Q: A tyrosine on a loop marks the site on the target, a Veg family protein from Pumilibacteraceae. The target sequence is: MRKCAKSIDEVKDYVRNLVGSPLKISVNKGRKKIIRYSGSVLAVYPQVFTLKIADNKNLELLSCSYSDIICGDIKLSEATAR

The binder is an antibody Fv, starting as: VH: EVQLQQSGPVLVKPGASVKISCKASGYKFTSYEMHWVRQSNGKSLEWIGRIVPGNGRTSYKHNFKDKASLTVDKSSSTAYMELHSLTSEDSAVYYCARENDEYWGQGTTLTVSS VL: QAVVTQESALTTSPGETVTLTCRSSTGAVSKKYAANWVQEKPDHLFTGLIAGYIYQLPGVPARFSGSLIGDKAALTITGAQTEDEAIYFCALLDVTDQVFGGGTKLTVL

Predicted starting complex, target first:
């Protein structure tokens, strides 16, 4: 609770406003390993949201908790170039 | 209580355009996508497209991208669908539905008749 | 594009468990799509039941559950009731597309 001021509802709104945008996705796998994907938001649910991954043949859908955004384990940014 | 209230039935001639409204209440309008779906007589549901009210972004099914235009008015919590160049094949009941198909409007019957 | 196939009709009895299925012509649904389940009652009364294969939407009776069975999305009604007589649509979602199945007419005798 002390780590982040953002609420789950604020994070849901943030994720929902990314719908329709191509994204750069960073996933912290632990042990200082960061994996980067290209994709977009597929769906937003009460408990989780899902990302459609565009640049990986073995991973097409990624399920994420809103806490992953709050704690910084998943970072999303718009790929607005082009 | 979430409610989606659509505008009333419409009868128009071929070639016309119409604008169907969907007024939302009972929730924060900008926090959820709005989808549009139609059902022709005796047929399955067809997804037309969606809009993100917070930023106005739209996505359309390919065959509707020249047929439909989706907009919102955030101040009135109302989503709109304008349909262009209508033909008798566009006669159907049109629905708005909040994201995840959770809540649906009551439907707007569109009749295109010469 | 994808054709979404559902049983055209199923019959069950009050208290029984019935499972409706939803498949895609393009193969395993869980690898490419999200899936939603929608109930239509008489006079065009549409209500969402399940989103994302398994997430029961708020206010939906506990007897409705979603799952994945093999290559298909599934809707299970555990202990069917007479008011569950309806048409059930599944929808498969991609980022810029949504495709509905033809609907399953469920009769509860």
């Amino acid at each position: 609770m002390r780590k982040c001021a953002k609420s789950i509802d604020e994070v849901k709104d943030y994720v929902r406003n990314l719908v329709g945008s191509p994204l750069k996705i960073s996933v912290n796998k632990g042990r200082k390993k960061i994996i980067r994907y290209s994709g977009s938001v597929l769906a937003v649910y009460p408990q989780v949201f899902t990302l459609k991954i565009a640049d990986n043949k073995n991973l097409e859908l990624l399920s994420c908790s809103y806490s992953d955004i709050i704690c910084g384990d998943i970072k999303l940014s718009e790929a607005t170039a082009r | 209580e979430v409610q989606l209230q659509q505008s009333g039935p419409v009868l128009v001639k071929p070639g016309a355009s119409v604008k169907i409204s969907c007024k939302a209440s009972g929730y924060k309008f900008t926090s959820y996508e709005m989808h549009w779906v139609r059902q022709s007589n005796g047929k399955s549901l067809e997804w037309i497209g969606r809009i993100v009210p917070g930023n106005g972004r739209t996505s359309y099914k390919h065959n509707f991208k020249d047929k439909a235009s989706l907009t919102v008015d955030k101040s009135s919590s109302t989503a709109y669908m304008e349909l262009h160049s209508l033909t008798s094949e566009d006669s159907a009941v049109y629905y708005c539905a909040r994201e995840n198909d959770e809540y649906w409007g009551q439907g707007t019957t569109l009749t295109v008749s010469s | 594009q994808a054709v979404v196939t559902q049983e055209s009709a199923l019959t069950t009895s009050p208290g029984e468990t019935v499972t409706l299925t939803c498949r895609s012509s393009t193969g395993a649904v869980s690898k490419k799509y999200a899936a939603n389940w929608v109930q239509e009652k008489p006079d065009h009364l549409f209500t969402g039941l399940i989103a994302g294969y398994i997430y029961q939407l708020p206010g939906v009776p506990a007897r409705f559950s979603g799952s994945l069975i093999g290559d298909k999305a599934a809707l299970t009604i555990t202990g069917a009731q007479t008011e569950d007589e309806a048409i059930y649509f599944c929808a498969l979602l991609d980022v810029t597309d949504q495709v509905f199945g033809g609907g399953t007419k469920l009769t509860v005798l």

How should I read what follows?

A: Every structure and every change in binding is computed, not measured. Numbering runs sequentially along each chain, not by an antibody scheme. Binder residues are labelled heavy or light; the rest, like that tyrosine, Y45, are the target's. Each mutant is compared with the reference, the best design so far.

Q: Heavy S31 hydrogen-bonds to D13 and R16, light G52 grazes Y45, and light V95 rests on L42 and K52. Tell me what heavy S31T with light G52R/V95I does to affinity.

A: Lowers it sharply, by prediction. No reliable pose emerges. Arginine may not fit where glycine sits, but that mutation isn't isolated.

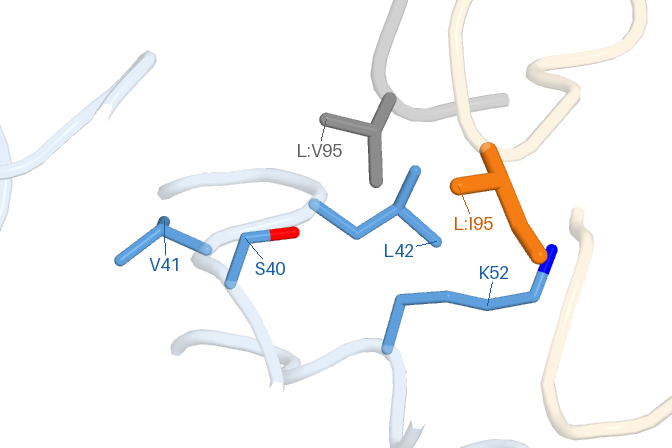
Light V95I overlaid on the reference pose near L42 and K52, with the old side chain gray, the new one orange and target residues blue. The close-ups each come from a single predicted structure, whose polar contacts are dashed; the text goes by what most predictions agree on, which may be fewer bonds.

Q: Heavy R50 lies against V19, light Y55 against Y45 and V48, and light L93 brushes L42. Categorise heavy R50I with light Y55F/L93Y.

A: Affinity-reducing in the model. Light F55 keeps its partners and light Y93 settles on L42, but heavy I50 hardly reaches V19. Lost reach is one possible cause.

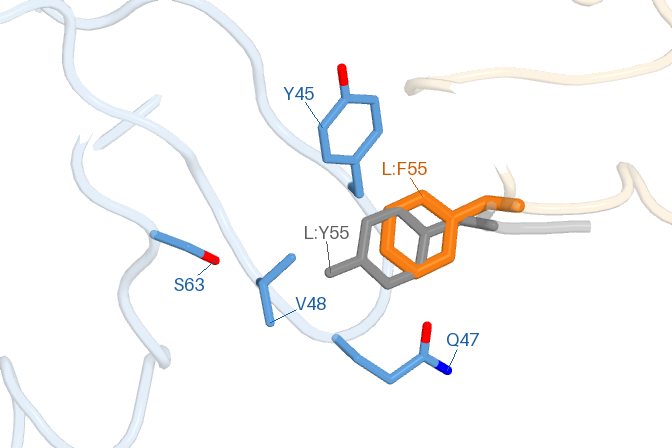
Light Y55F beside Y45, Q47 and V48.

Q: Heavy N55 and R57 bond to the N17 backbone, and heavy R57 also meets G20, S21 and E78. Light D94 pairs with K52. Heavy N55F/R57Y with light D94P: keep or toss?

A: Toss; predicted binding is far worse, with no dependable pose. Giving up salt bridges to E78 and K52 together is probably costly.

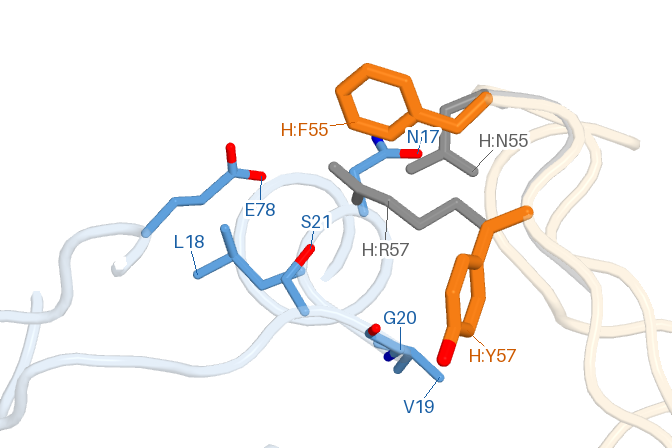
Heavy N55F/R57Y overlaid on the reference pose near N17, S21 and E78.

Q: Light A34, in CDR-L1, touches L42. What does light A34D do to affinity?

A: Raises it, in the model, making this the reference. The aspartate still meets L42, adds packing on Y45 and hydrogen-bonds to Y45 and T50. Satisfying those polar groups apparently outweighs losing heavy K28's salt bridge to D13.

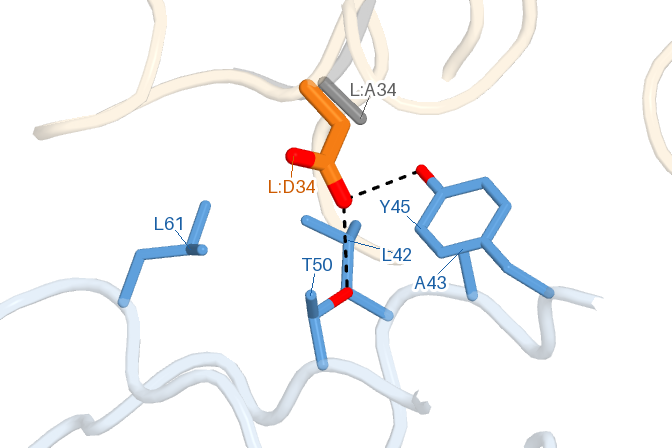
Light A34D among L42, Y45 and T50.

Q: Heavy S31 bonds to R16 through backbone, light Y55 covers Y45, Q47 and V48, and light V95 touches K52. Where do you class heavy S31Y with light Y55W/V95H?

A: Strongly affinity-reducing, as computed. The complex has no trustworthy pose. Each side chain grows, so crowding is plausible.

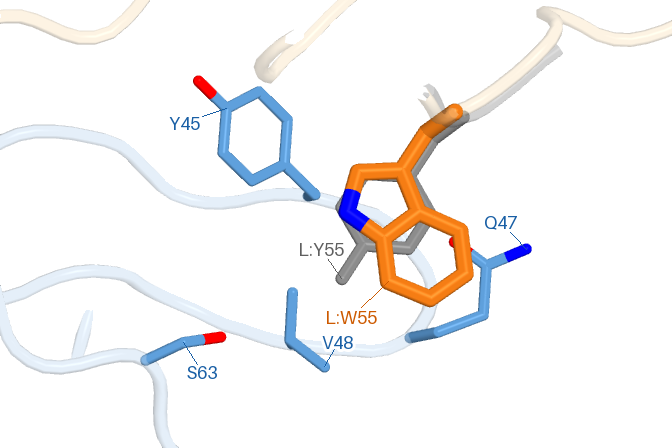
Light Y55W near Y45, Q47 and V48.

Q: Heavy V52, in CDR-H2, sits against R16 and V19. Keep or toss heavy V52I?

A: Either; predicted binding is about the same, so the reference stands. Isoleucine meets the same partners while heavy E33 slips off V19, perhaps cancelling any gain.

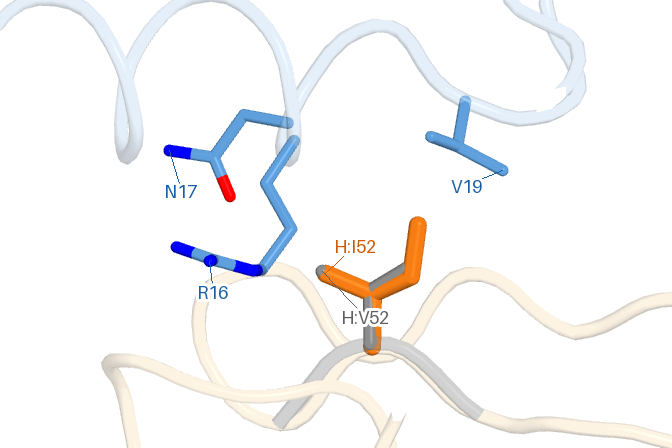
Heavy V52I near R16, N17 and V19.

Q: Light T96, in CDR-L3, has no lasting contact. Tell me how light T96N affects affinity.

A: Leaves it essentially unchanged in the prediction, and it isn't adopted. Asparagine only skims G20, and light D34 gains packing on T50, seemingly too little to matter.

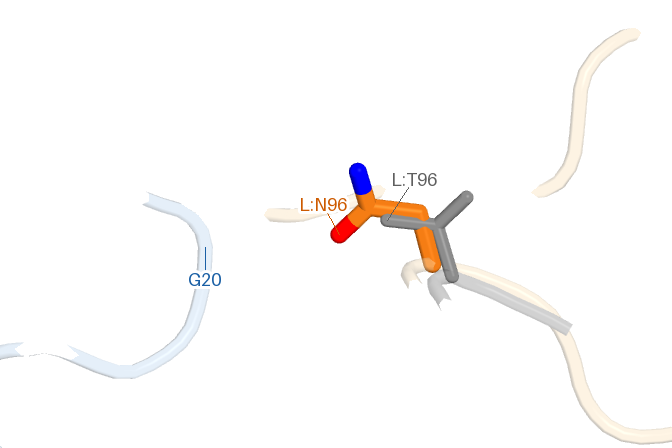
Light T96N near G20.

Q: Heavy E33, in CDR-H1, lies against R16 and V19. Categorise heavy E33L.

A: Predicted affinity-enhancing, and the new reference. Leucine packs on V19, and light D34 packs on T50. A greasy neighbor likely suits valine better than a carboxylate, which is costly to strip of water.

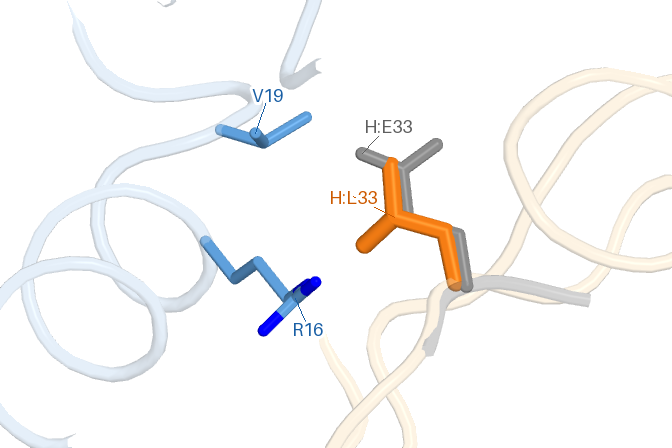
Heavy E33L beside R16 and V19.

Q: Heavy G54 grazes N17, light K31 grazes E60 and L61, and light G52 grazes Y45. Heavy G54A with light K31H/G52A: keep or toss?

A: Either; modelled binding hardly moves, and the reference stays. Light A52 gains Y45 as light Y55 loses it, heavy L33 replaces heavy E99 in packing on R16, and light V95 leaves S40. It looks like an even trade.

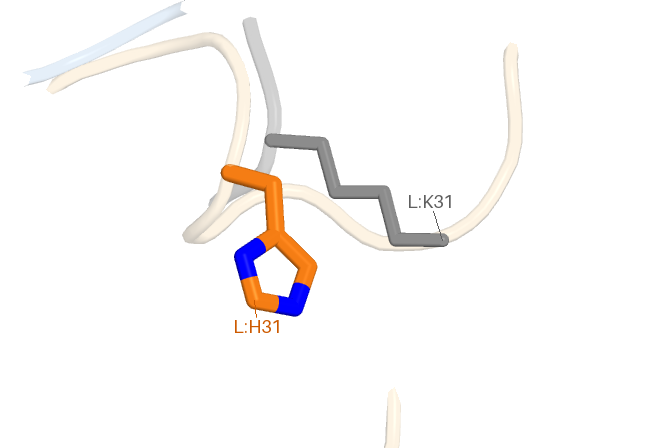
Light K31H, with no target residue close enough to draw.

Q: Heavy L33 rests on V19. What does heavy L33F do to affinity?

A: Lowers it, the model says. Phenylalanine reaches R16, V19 and V44, so the contacts don't explain the loss. The ring may be too bulky for a space leucine fits.

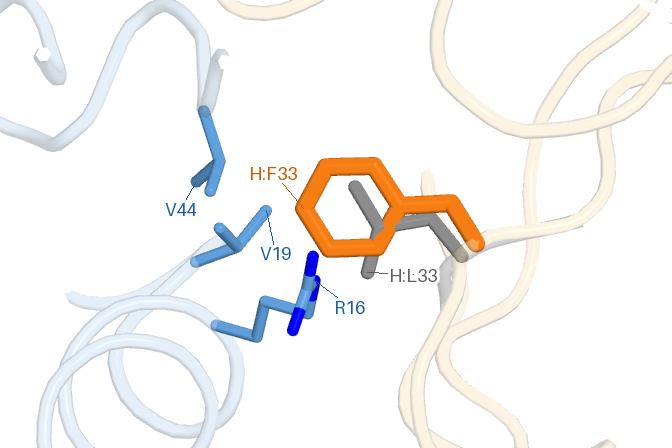
Heavy L33F among R16, V19 and V44.

Q: Heavy R57 bonds to the N17 and V19 backbone, lies on G20 and pairs with E78. How would you class heavy R57E?

A: Affinity-reducing, by prediction. Glutamate holds no stable contact. It can't donate hydrogen bonds to backbone carbonyls, and E78 probably repels it.

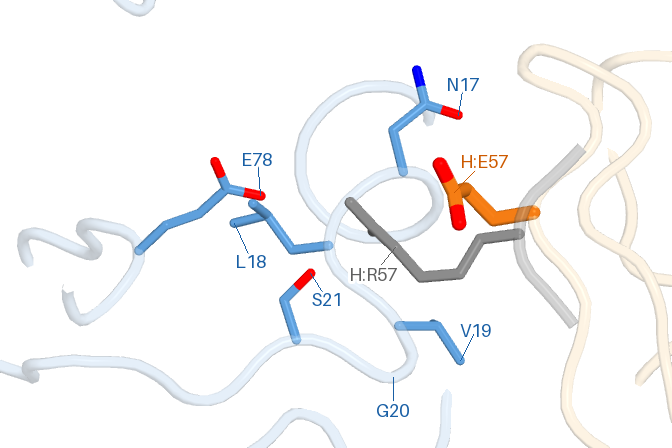
Heavy R57E near N17, V19, G20 and E78.

Q: With heavy R57 placed as before, heavy G54 skimming N17 and light D94 paired with K52, do I keep or toss heavy G54N/R57F with light D94P?

A: Toss; computed binding falls steeply. Heavy N54 bonds to N17 and light P94 makes a backbone bond to K52, but heavy F57 merely brushes V19. Both salt bridges vanish, the likeliest cause.

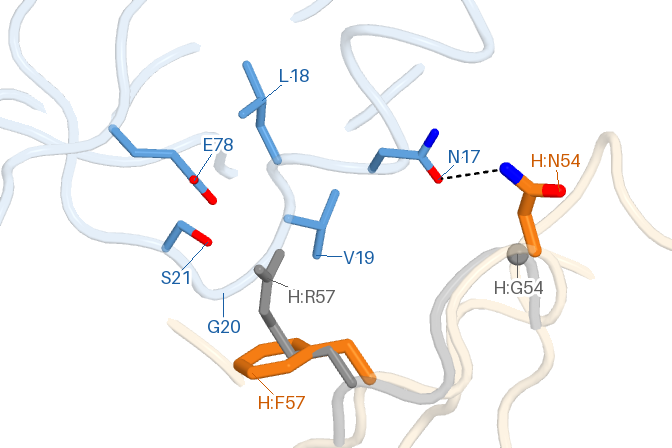
Heavy G54N/R57F near N17, V19 and E78.

Q: Heavy V52 touches V19, light K31 grazes E60 and L61, and light T96 has no firm partner. Tell me what heavy V52I with light K31G/T96N does to affinity.

A: Raises it, as modelled, and all three enter the reference. Heavy I52 moves onto N17, light N96 packs on G20 and bonds to its backbone, and light G31 stays peripheral. Heavy R50 now bonds to the V19 backbone, and heavy R57 trades N17 and G20 for S21. A better fit along this loop may be responsible. Heavy V52I and light T96N were each neutral on an earlier reference, and light K31G is untested alone, so none earns sole credit.

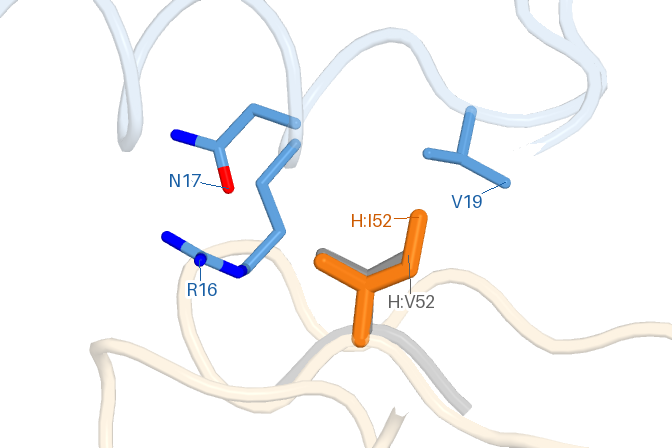
Heavy V52I near R16, N17 and V19.

Q: Heavy S31, heavy N55 and light K32 make backbone hydrogen bonds with R16, N17 and K52, respectively. Categorise heavy S31H/N55T with light K32R.

A: Affinity-neutral in the model, so it isn't carried forward. The bonds to R16 and K52 survive, probably because main-chain bonds depend little on the side chain. Heavy H31 adds packing on D13, and heavy T55 leans on N17 instead of bonding.

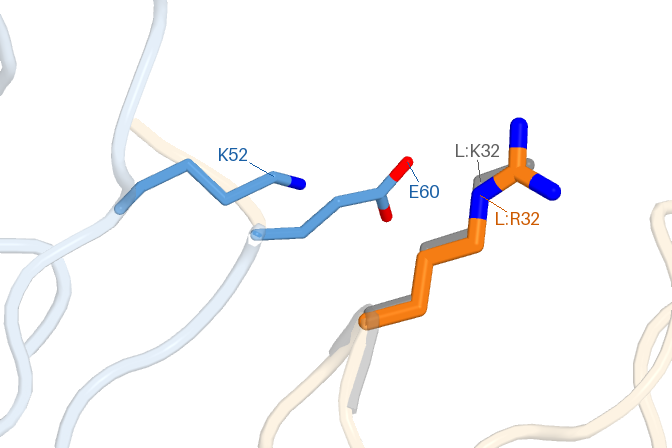
Light K32R near K52 and E60.

Q: Heavy F29, light Q56 and light D97 make no regular contact. Heavy F29L with light Q56R/D97T: keep or toss?

A: Either; predicted binding is unaffected, and the reference holds. The replacements don't engage the target either, which presumably explains it.

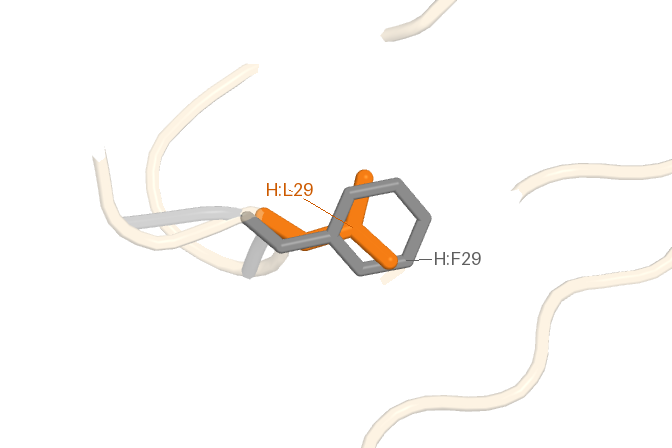
Heavy F29L, with no target residue within drawing range.

Q: Heavy R57 holds S21 and E78, light Y33 brushes L61, and light Y55 lies on Q47 and V48. What happens to affinity with heavy R57K and light Y33H/Y55W?

A: It is predicted to drop. Lysine keeps both partners, light H33 loses touch, and light W55 shifts from Q47 to Y45. Heavy N100 stops packing on Y45 and heavy R50 loses its V19 bond, though heavy K28 regains D13. The contacts single out no cause.

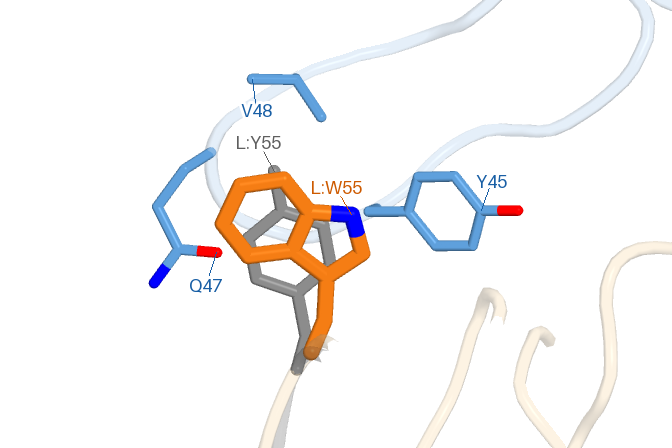
Light Y55W against Y45, Q47 and V48.

Q: Light L93, in CDR-L3, lightly touches L42, A43 and Y45. Which category for light L93V?

A: Affinity-neutral, as computed; the reference is unchanged. Valine packs on L42 while heavy E99 comes off V44, possibly an even exchange.

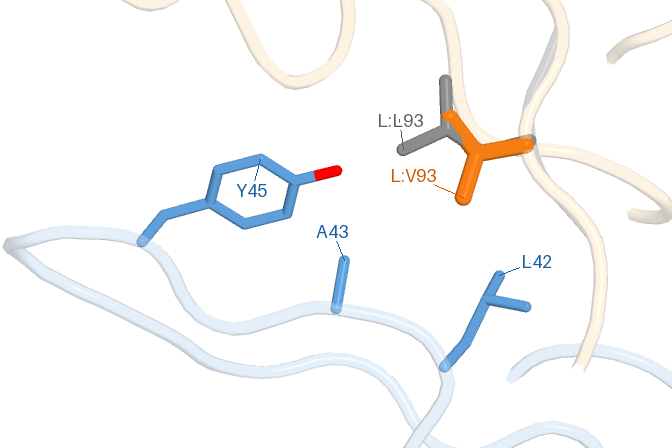
Light L93V near L42, A43 and Y45.

Q: Light K32 bonds to K52 through backbone, framework light A51 touches Y45, and light V95 meets G20, S40 and K52. Keep or toss light K32Q/A51W/V95H?

A: Toss; expected binding is much worse. Light W51 reaches Y45 and P46, but light Q32 loses its bond, light H95 retains only K52, and light N96 loses its G20 bond. The added bulk may push the light chain out of place.

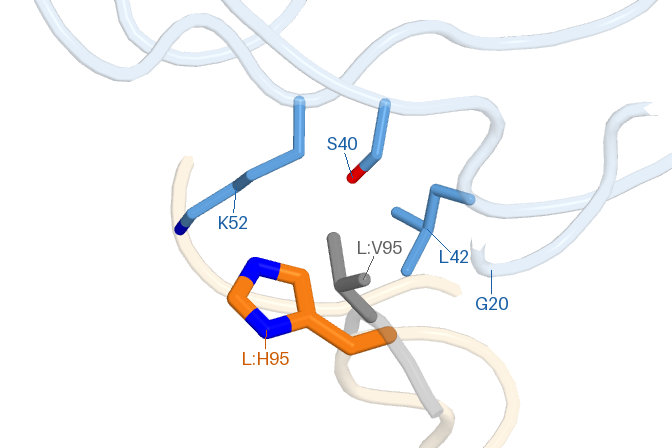
Light V95H near G20, S40, L42 and K52.

Q: Which design is best overall?

A: The one with heavy E33L/V52I and light K31G/A34D/T96N, predicted to bind far better than the start, with a confidently modelled interface: VH: EVQLQQSGPVLVKPGASVKISCKASGYKFTSYLMHWVRQSNGKSLEWIGRIIPGNGRTSYKHNFKDKASLTVDKSSSTAYMELHSLTSEDSAVYYCARENDEYWGQGTTLTVSS VL: QAVVTQESALTTSPGETVTLTCRSSTGAVSGKYDANWVQEKPDHLFTGLIAGYIYQLPGVPARFSGSLIGDKAALTITGAQTEDEAIYFCALLDVNDQVFGGGTKLTVL

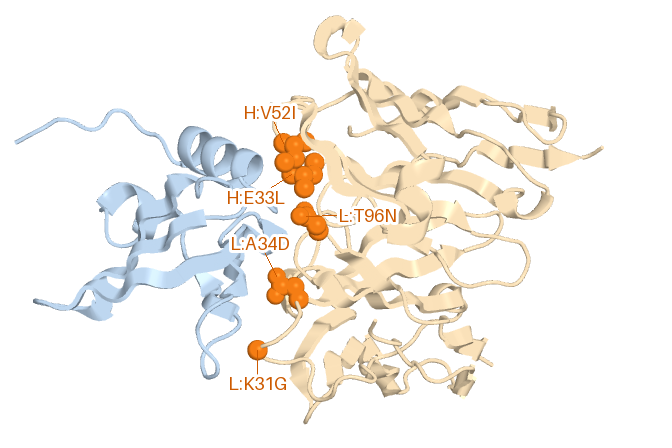
The final complex, target pale blue and binder pale orange, with side chains that differ from the start as orange spheres.

Q: What does this target want from a binder?

A: The predictions favor a small polar acceptor, light D34, at Y45 and T50, and a medium aliphatic side chain, heavy L33, at V19. They favor opposite charges facing E78, K52 and R16, supplied by heavy R57, light D94 and heavy E99, though only the first is probed alone. Heavy R50, heavy N55, heavy N100 and light N96 bond to the target's backbone, while heavy I52, light Y55 and light V95 provide packing.

They disfavor a charge or a ring at heavy 33, and an acid at heavy 57. On weaker evidence, from combined mutations, avoid aromatics at heavy 57, proline at light 94, larger side chains at light 51 and 95, and tryptophan at light 55.